Designing a minibinder against RlpA

The surface the binder covers combines an aromatic patch with an exposed loop rich in arginine, flanked by other charged side chains. It belongs to the endolytic peptidoglycan transglycosylase RlpA of Ramlibacter cellulosilyticus, and the 90-residue binder meets it mainly through its second and third helices. All structures and binding effects here are computed predictions, not laboratory findings.

Target sequence: MFMAFAAAQPLPDASTEQAQQVPSELGRGKATWYGAKFHGRRTSSGERFDMHAFTAAHETLPFGTLVRVRNPANGREVVVRINDRAPRLRDRIIDLSRAAASALGFVKAGQAQVVLVER

Starting binder: MSRELRRIYRAFERIMGGRMSPAAEAALERALNSPDDLLEALDAMAYLAEQVLESGGGSRRFRRRVRRLADAREEFDETRDVERLLRRLR

Backbone model:
């Protein structure tokens, strides 16, 4: 179990050898989304895809992993839960539910550059 | 998706025999939006098929078809012949 620190904590000084863990950046790349055509169908985890839930497909992250997805272009963030698998295609690293893409502001554009952080 | 690209998708769907998740299907549909993206789609197809093989799934026939898919992708890169590609995917 990783310990999460409050965002107000400063970076540790070099004189402190504390075993603090900062959430790892999991990657940078393009996000896409999938929606109504697939709603109700079973994902790779066996869970039914719900386009209104905050979920995502990833190539390798364990099912159940919580990922913070940040859209640097507009500063929006969401947390999604990995429940499906999709291939990594070039710089496309994650496939979001429509709800997650809407919260990040890129449904109409179809894709966005994102940063992934494990929550 | 054009008629030609839909035929390619359905050929691959038959090879996979229902072993594609919603996100995998969505990814292929995006990659098959135009003929210019067909090599990307073929690479995605190879990836999905290799995942089945790595999990210990697939018949001898499936393994042969996965090999043919890889060969067909290389051939398509040179010929750009969709009908030939479709024959290779049977």
């Amino acid at each position: 179990m990783f310990m999460a620190f409050a965002a107000a904590q400063p970076l540790p000084d070099a004189s402190t050898e504390q075993a603090q863990q900062v959430p790892s950046e999991l990657g940078r790349g393009k996000a896409t989304w999938y929606g109504a055509k697939f709603h109700g169908r079973r994902t790779s985890s066996g869970e039914r895809f719900d386009m209104h839930a905050f979920t995502a497909a990833h190539e390798t992250l364990p099912f159940g992993t919580l990922v913070r997805v940040r859209n640097p272009a507009n500063g929006r963030e969401v947390v999604v839960r990995i429940n499906d698998r999709a291939p990594r295609l070039r710089d496309r690293i994650i496939d979001l539910s429509r709800a997650a893409a809407s919260a990040l502001g890129f449904v109409k554009a179809g894709q966005a550059q994102v940063v992934l952080v494990e929550r | 998706m054009s008629r030609e690209l839909r035929r390619i998708y359905r050929a691959f769907e038959r090879i996979m025999g229902g072993r594609m998740s919603p996100a995998a299907e969505a990814a292929l549909e995006r990659a098959l939006n135009s003929p210019d993206d067909l090599l990307e789609a073929l690479d995605a197809m190879a990836y999905l098929a290799e995942q089945v093989l790595e999990s210990g799934g697939g018949s001898r026939r499936f393994r042969r078809r996965v090999r043919r898919l890889a060969d067909a992708r290389e051939e398509f890169d040179e010929t750009r012949d969709v009908e030939r590609l479709l024959r290779r995917l049977r």

Each candidate is compared with the working design, the best one up to that point. Edited residues belong to the binder, and the partners they touch belong to the target.

1. What does Leu48→Ile do, given that this third-helix leucine rests against the target's Pro87? The edit is predicted to stabilize the complex and enters the working design. Isoleucine keeps the proline contact, while binder Ala44 also reaches Pro87 and binder Glu40 gains a hydrogen bond to the Arg90 backbone. The different branching may seat the helix better along the loop.

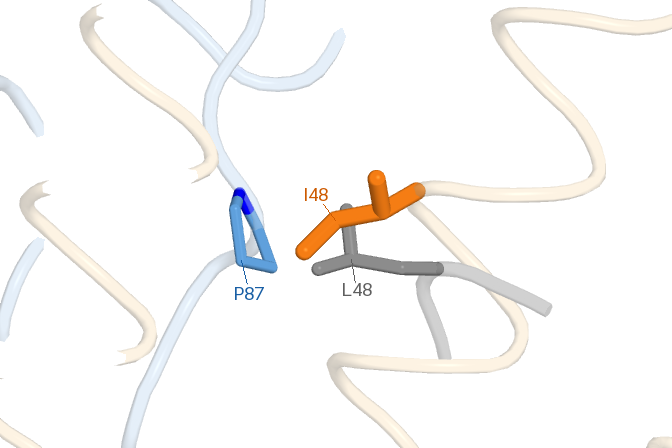
Leu48→Ile beside Pro87, with the old side chain gray, the new one orange and the target blue. Each close-up shows one of several predicted models, with close polar atoms joined by dashes; the discussion ignores those that don't recur across predictions.

2. Ala24 only grazes Arg85 and Pro87, while Tyr47 lies against Glu59, Ala86 and Pro87 and hydrogen-bonds to the Glu59 backbone. What follows from Ala24→Asp with Tyr47→Arg? The pair is predicted to destabilize the complex severely and is dropped. No reliable binding arrangement emerges. Placing charges near the nonpolar proline may be costly, but neither edit can be singled out.

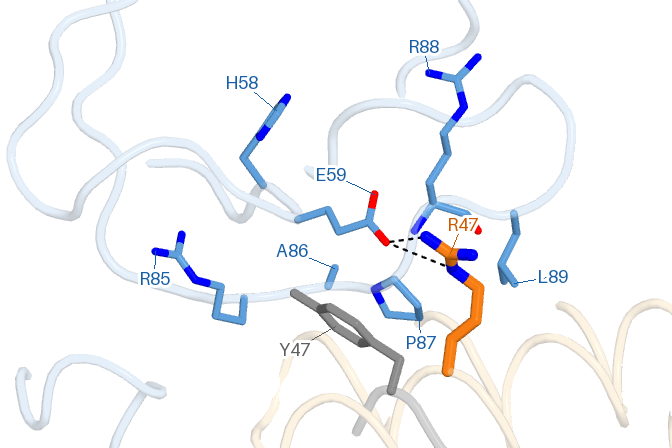
Tyr47→Arg near target residues Glu59, Ala86 and Pro87.

3. How does Tyr47→Leu fare alongside Gln51→Phe, which replaces a glutamine lying against Arg85? This candidate is predicted to stabilize the complex and becomes the working design. Leu47 gives up Glu59 but touches Pro87 and Leu89, and Phe51 spreads across Arg85, Ala86 and Pro87. Together they probably give the loop a better hydrophobic cover.

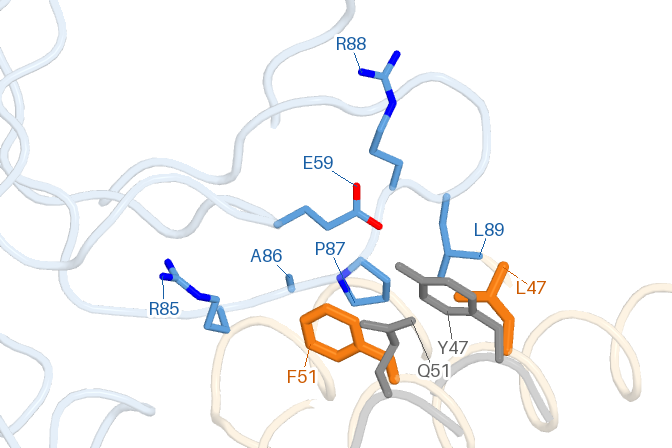
Tyr47→Leu and Gln51→Phe along the target's Arg85 to Leu89, with the old binder laid onto the new pose.

4. Ser21, just before the second helix, hydrogen-bonds to Asp84 and the Arg85 backbone. What is the effect of Ser21→Asn? The model predicts a destabilized complex, so serine stays. Asparagine keeps both bonds and adds one to Ser44, so the contacts do not explain the loss.

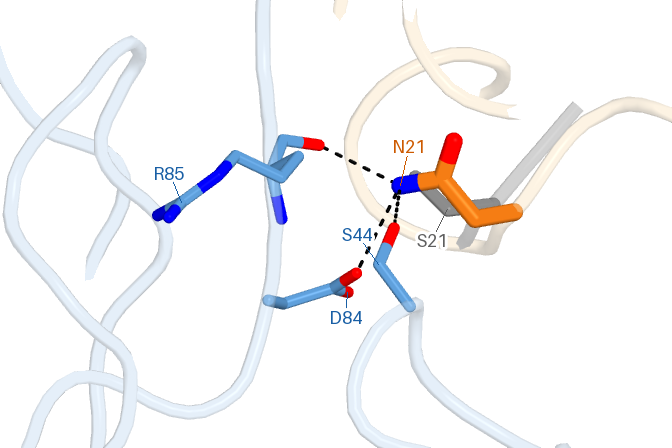
Ser21→Asn among target residues Ser44, Asp84 and Arg85.

5. Ala44 touches Leu89, and Phe51 covers Arg85 through Pro87. What happens with Ala44→Arg and Phe51→Met? Strong destabilization is predicted, and both are discarded. The binder cannot be placed with confidence. A long, charged side chain beside Leu89 could be responsible, as could the loss of the ring.

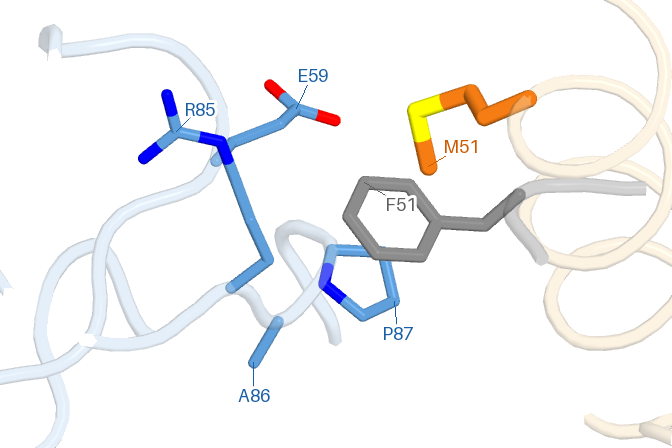
Phe51→Met near the target's Arg85, Ala86 and Pro87, with the candidate laid onto the earlier pose.

6. Ala24 skims Arg85 through Pro87, and Ala27 skims Leu89 and Arg92. Do Ala24→Val and Ala27→Ser change anything? Predicted stability is essentially unchanged, and the working design stands. Val24 remains marginal, while Ser27 touches Pro87 and hydrogen-bonds to Arg92. Losses nearby, including binder Ser21's bond to Arg85, may offset these gains.

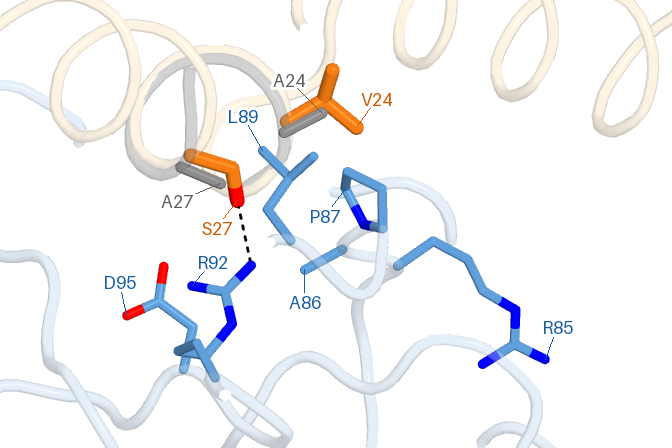
Ala24→Val and Ala27→Ser facing the target's Arg85, Pro87 and Arg92.

7. Ala23 sits against Tyr34 and Asp84, with its backbone hydrogen-bonded to the latter. What comes of Ala23→Ile? This single edit is predicted to destabilize the complex greatly and is rejected. No dependable pose results, which suggests that a bulky, branched side chain cannot fit where the helix approaches so closely.

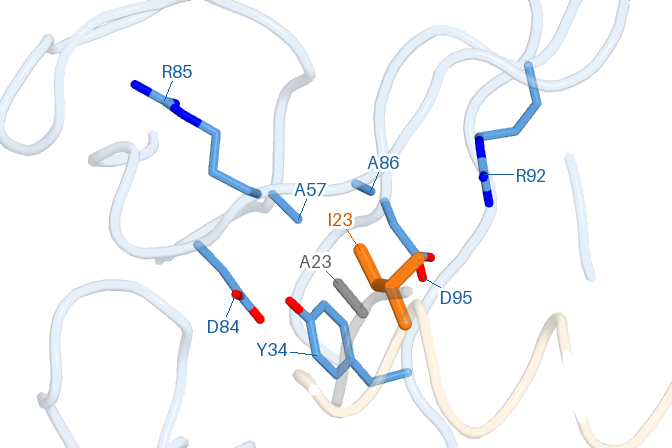
Ala23→Ile near the target's Tyr34 and Asp84.

8. Ala26 meets the rings of Tyr34 and Phe38, and Ile48 meets Pro87. How do Ala26→Tyr and Ile48→Leu perform? They are predicted to destabilize the complex sharply, and neither is kept. The binding arrangement is uncertain. Since the starting binder accommodates Leu48, crowding by the tyrosine is the likelier cause, though it is not tested alone.

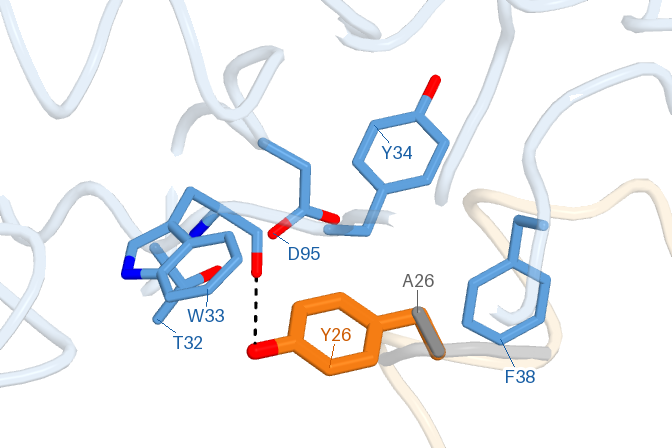
Ala26→Tyr beside target residues Tyr34 and Phe38.

9. What about Ala27→Lys, at the light contact with Leu89 and Arg92, paired with Glu75→Asp in the fourth helix, which has no steady partner? The prediction is a stabilized complex, and both carry forward. Lys27 lies along Leu89, hydrogen-bonds to the backbones of Pro87 and Arg92, and forms a salt bridge with Asp95. Asp75 still has no steady contact, so the lysine's reach and charge probably account for the gain.

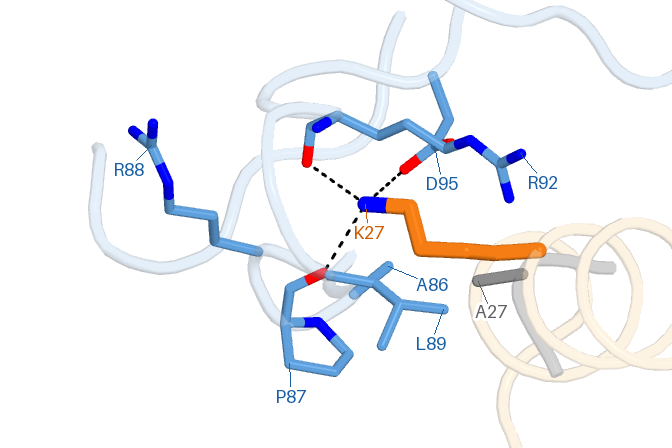
Ala27→Lys among the target's Pro87, Leu89, Arg92 and Asp95.

10. Ala31, further along the second helix, hardly reaches Leu89 and Arg92. What does Ala31→Thr do by itself? It is predicted to destabilize the complex heavily, so the working design is unchanged. With no trustworthy pose, there are no contacts to explain why.

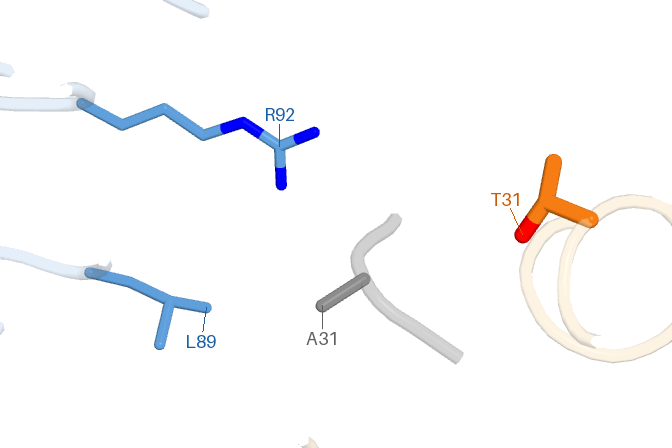
Ala31→Thr near the target's Leu89 and Arg92, with the candidate laid onto the earlier pose.

11. Pro22 nestles among Tyr34, Phe38 and Arg41 through Thr43, while Ala31 and Ala44 both face Leu89. How does the combination of Pro22→Ala, Ala31→Ser and Ala44→Leu turn out? A large destabilization is predicted, and all three are set aside. The model settles on no convincing arrangement. Losing the proline's broad contact is one plausible cause among the three.

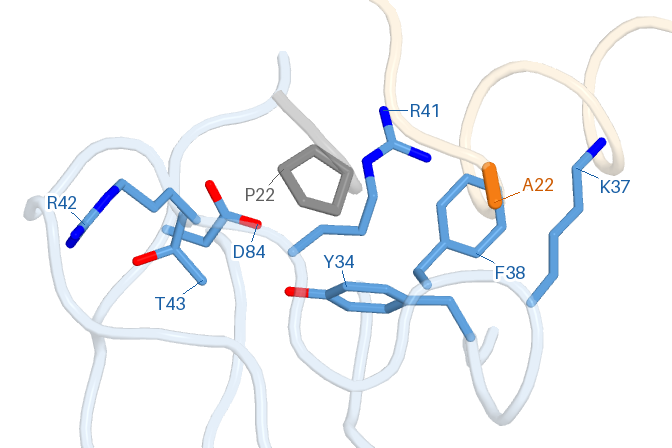
Pro22→Ala near the target's Tyr34, Phe38 and Arg41, with the candidate laid onto the earlier pose.

12. Glu25 touches Phe38 and forms a salt bridge with Arg41, and Phe51 covers Arg85 through Pro87. What results from Glu25→Ile with Phe51→Ile? The complex is predicted to be strongly destabilized, and the candidate is abandoned. Its pose is unreliable, but the edits remove a charge partner and a broad ring, and either loss could matter.

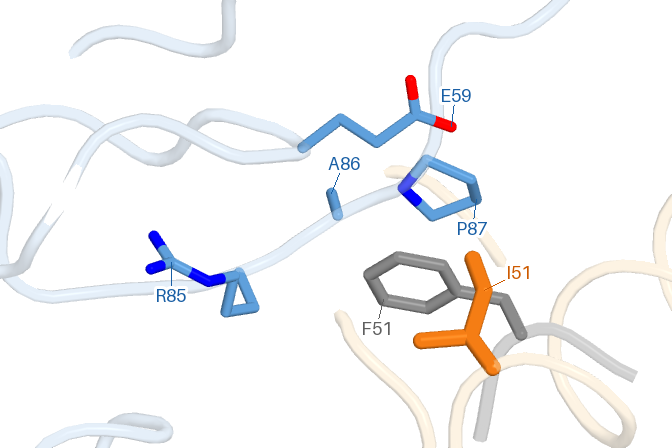
Phe51→Ile near the target's Arg85 to Pro87, with the candidate laid onto the earlier pose.

13. What if Glu25→Ser replaces that partner of Arg41, while Ala31→Thr alters the faint contact with Leu89 and Arg92? This pair is predicted to destabilize the complex substantially and is not retained. Thr31 hydrogen-bonds to Arg92, but Ser25 keeps only the Phe38 contact, and binder Lys27 loses its bridge to Asp95. The two missing salt bridges may outweigh the new bond.

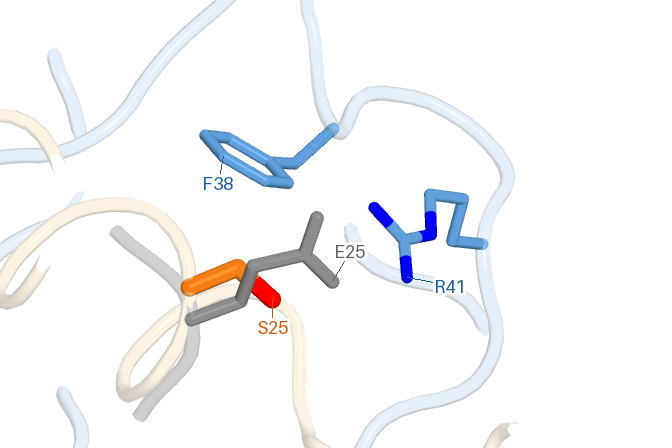
Glu25→Ser beside the target's Phe38 and Arg41.

14. Neither Glu13 in the first helix nor Glu54 in the third has a steady partner. What happens when Glu13→Arg and Glu54→Arg accompany Ala31→Thr, near Leu89 and Arg92? The trio is predicted to stabilize the complex and becomes the working design. Thr31 touches Leu89 and hydrogen-bonds to Arg92, and binder Arg30 gains a bond to the Gly110 backbone. Arg54 just brushes Glu59, and Arg13 stays free. Given candidates 10 and 13, threonine's value seems to depend on its context, in a way the contacts leave unexplained.

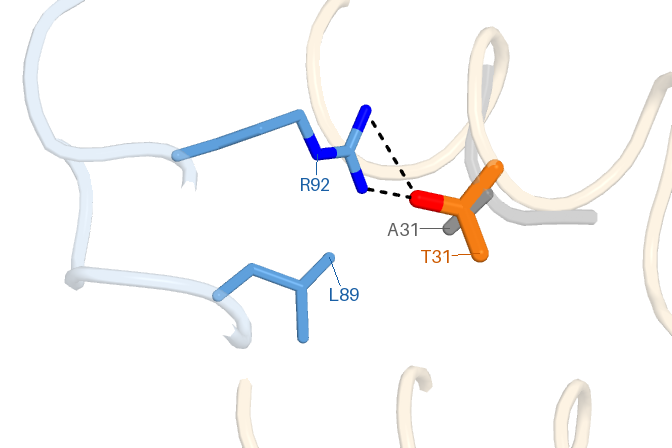
Ala31→Thr beside target residues Leu89 and Arg92.

15. Pro22 fills the patch around Tyr34 and Phe38, and Lys27 links the loop backbone to Asp95. What do Pro22→Ala and Lys27→Glu bring? They are predicted to destabilize the complex markedly, and both are dropped. Ala22 keeps Tyr34 and picks up Phe49 and a backbone bond with Arg42, but loses Phe38. Glu27 pairs with Arg92 while forfeiting Asp95 and the backbone bonds. The new contacts apparently cannot replace the old.

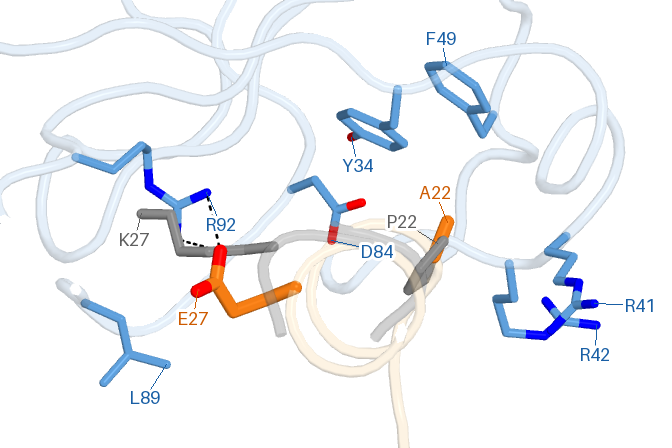
Pro22→Ala and Lys27→Glu with the target's Tyr34, Arg42, Phe49 and Arg92.

16. Glu29 forms a salt bridge with Lys37, while Arg30 touches Thr32 and hydrogen-bonds to the backbones of Trp33 and Gly110. How do Glu29→Lys and Arg30→Tyr fare? Severe destabilization is predicted, so neither stays. Lys29 has no steady partner and may be repelled by Lys37. Tyr30 touches Thr32, Arg92 and Gly110 and bonds to Gln111, but lacks both backbone bonds, which could also contribute.

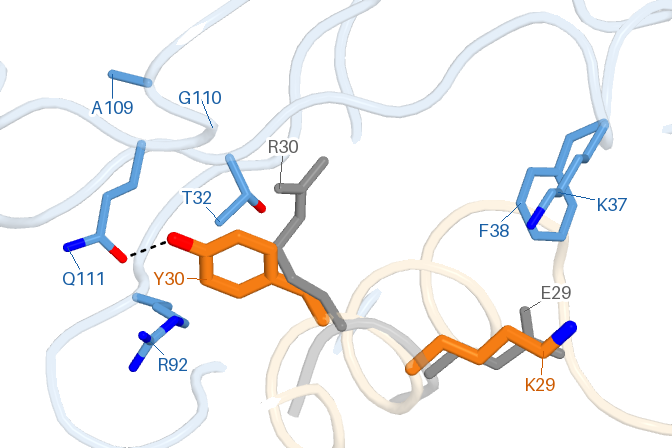
Glu29→Lys and Arg30→Tyr near the target's Thr32, Lys37, Gly110 and Gln111.

17. Leu47 lies on Pro87 and Leu89, next to Phe51 on Arg85 through Pro87. What is the effect of Leu47→Arg with Phe51→Ile? The edits are predicted to destabilize the complex and are left out. Arg47 loses Leu89 and Ile51 loses Arg85, so the loop is probably less well covered.

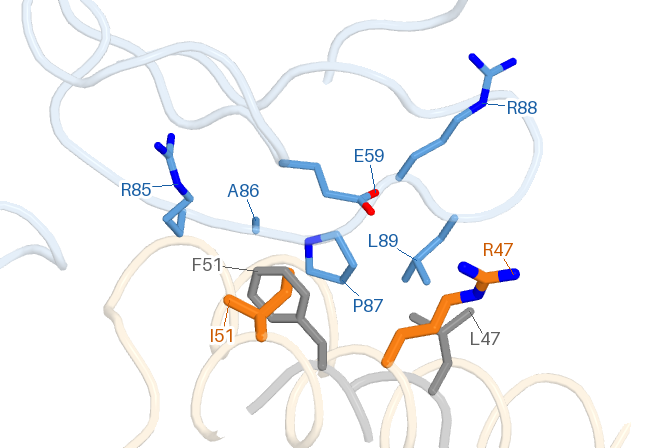
Leu47→Arg and Phe51→Ile along the target's Arg85 to Leu89.

The best design overall is candidate 14, predicted to form a far more stable complex than the starting binder. It carries Glu13→Arg, Ala27→Lys, Ala31→Thr, Tyr47→Leu, Leu48→Ile, Gln51→Phe, Glu54→Arg and Glu75→Asp.

Final binder: MSRELRRIYRAFRRIMGGRMSPAAEAKLERTLNSPDDLLEALDAMALIAEFVLRSGGGSRRFRRRVRRLADAREDFDETRDVERLLRRLR

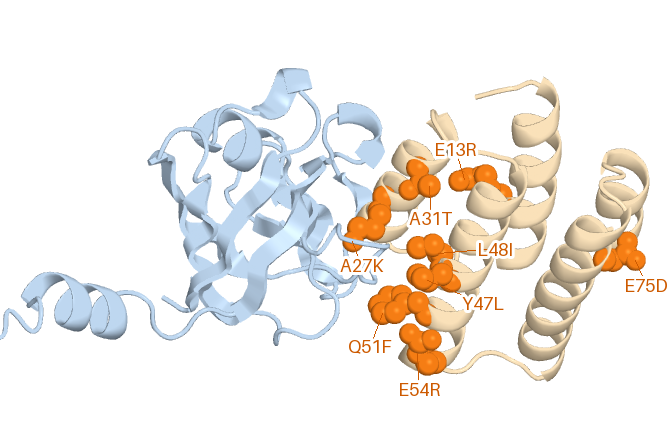
The whole final complex, with the target pale blue, the binder pale orange and side chains that differ from the start as orange spheres.

The predictions favor compact binder residues against the target's Tyr34 and Phe38: Pro22, Ala23 and Ala26, preceded by Ser21. Over the target's Arg85 to Leu89, they favor a hydrophobic face of Ala44, Leu47, Ile48 and Phe51. Around these patches, binder Glu25, Glu29 and Lys27 complement the target's Arg41, Lys37 and Asp95, and binder Arg30 bonds to the target backbone. Binder Thr31 is favored only together with Arg13 and Arg54.

The predictions argue against bulk at binder positions 23 and 26, arginine at 44 or 47, replacing Pro22 or Phe51, and removing or reversing the paired charges. Most of those warnings come from combined edits, so they are less certain than the ones against Ile23 and Asn21, each tested alone.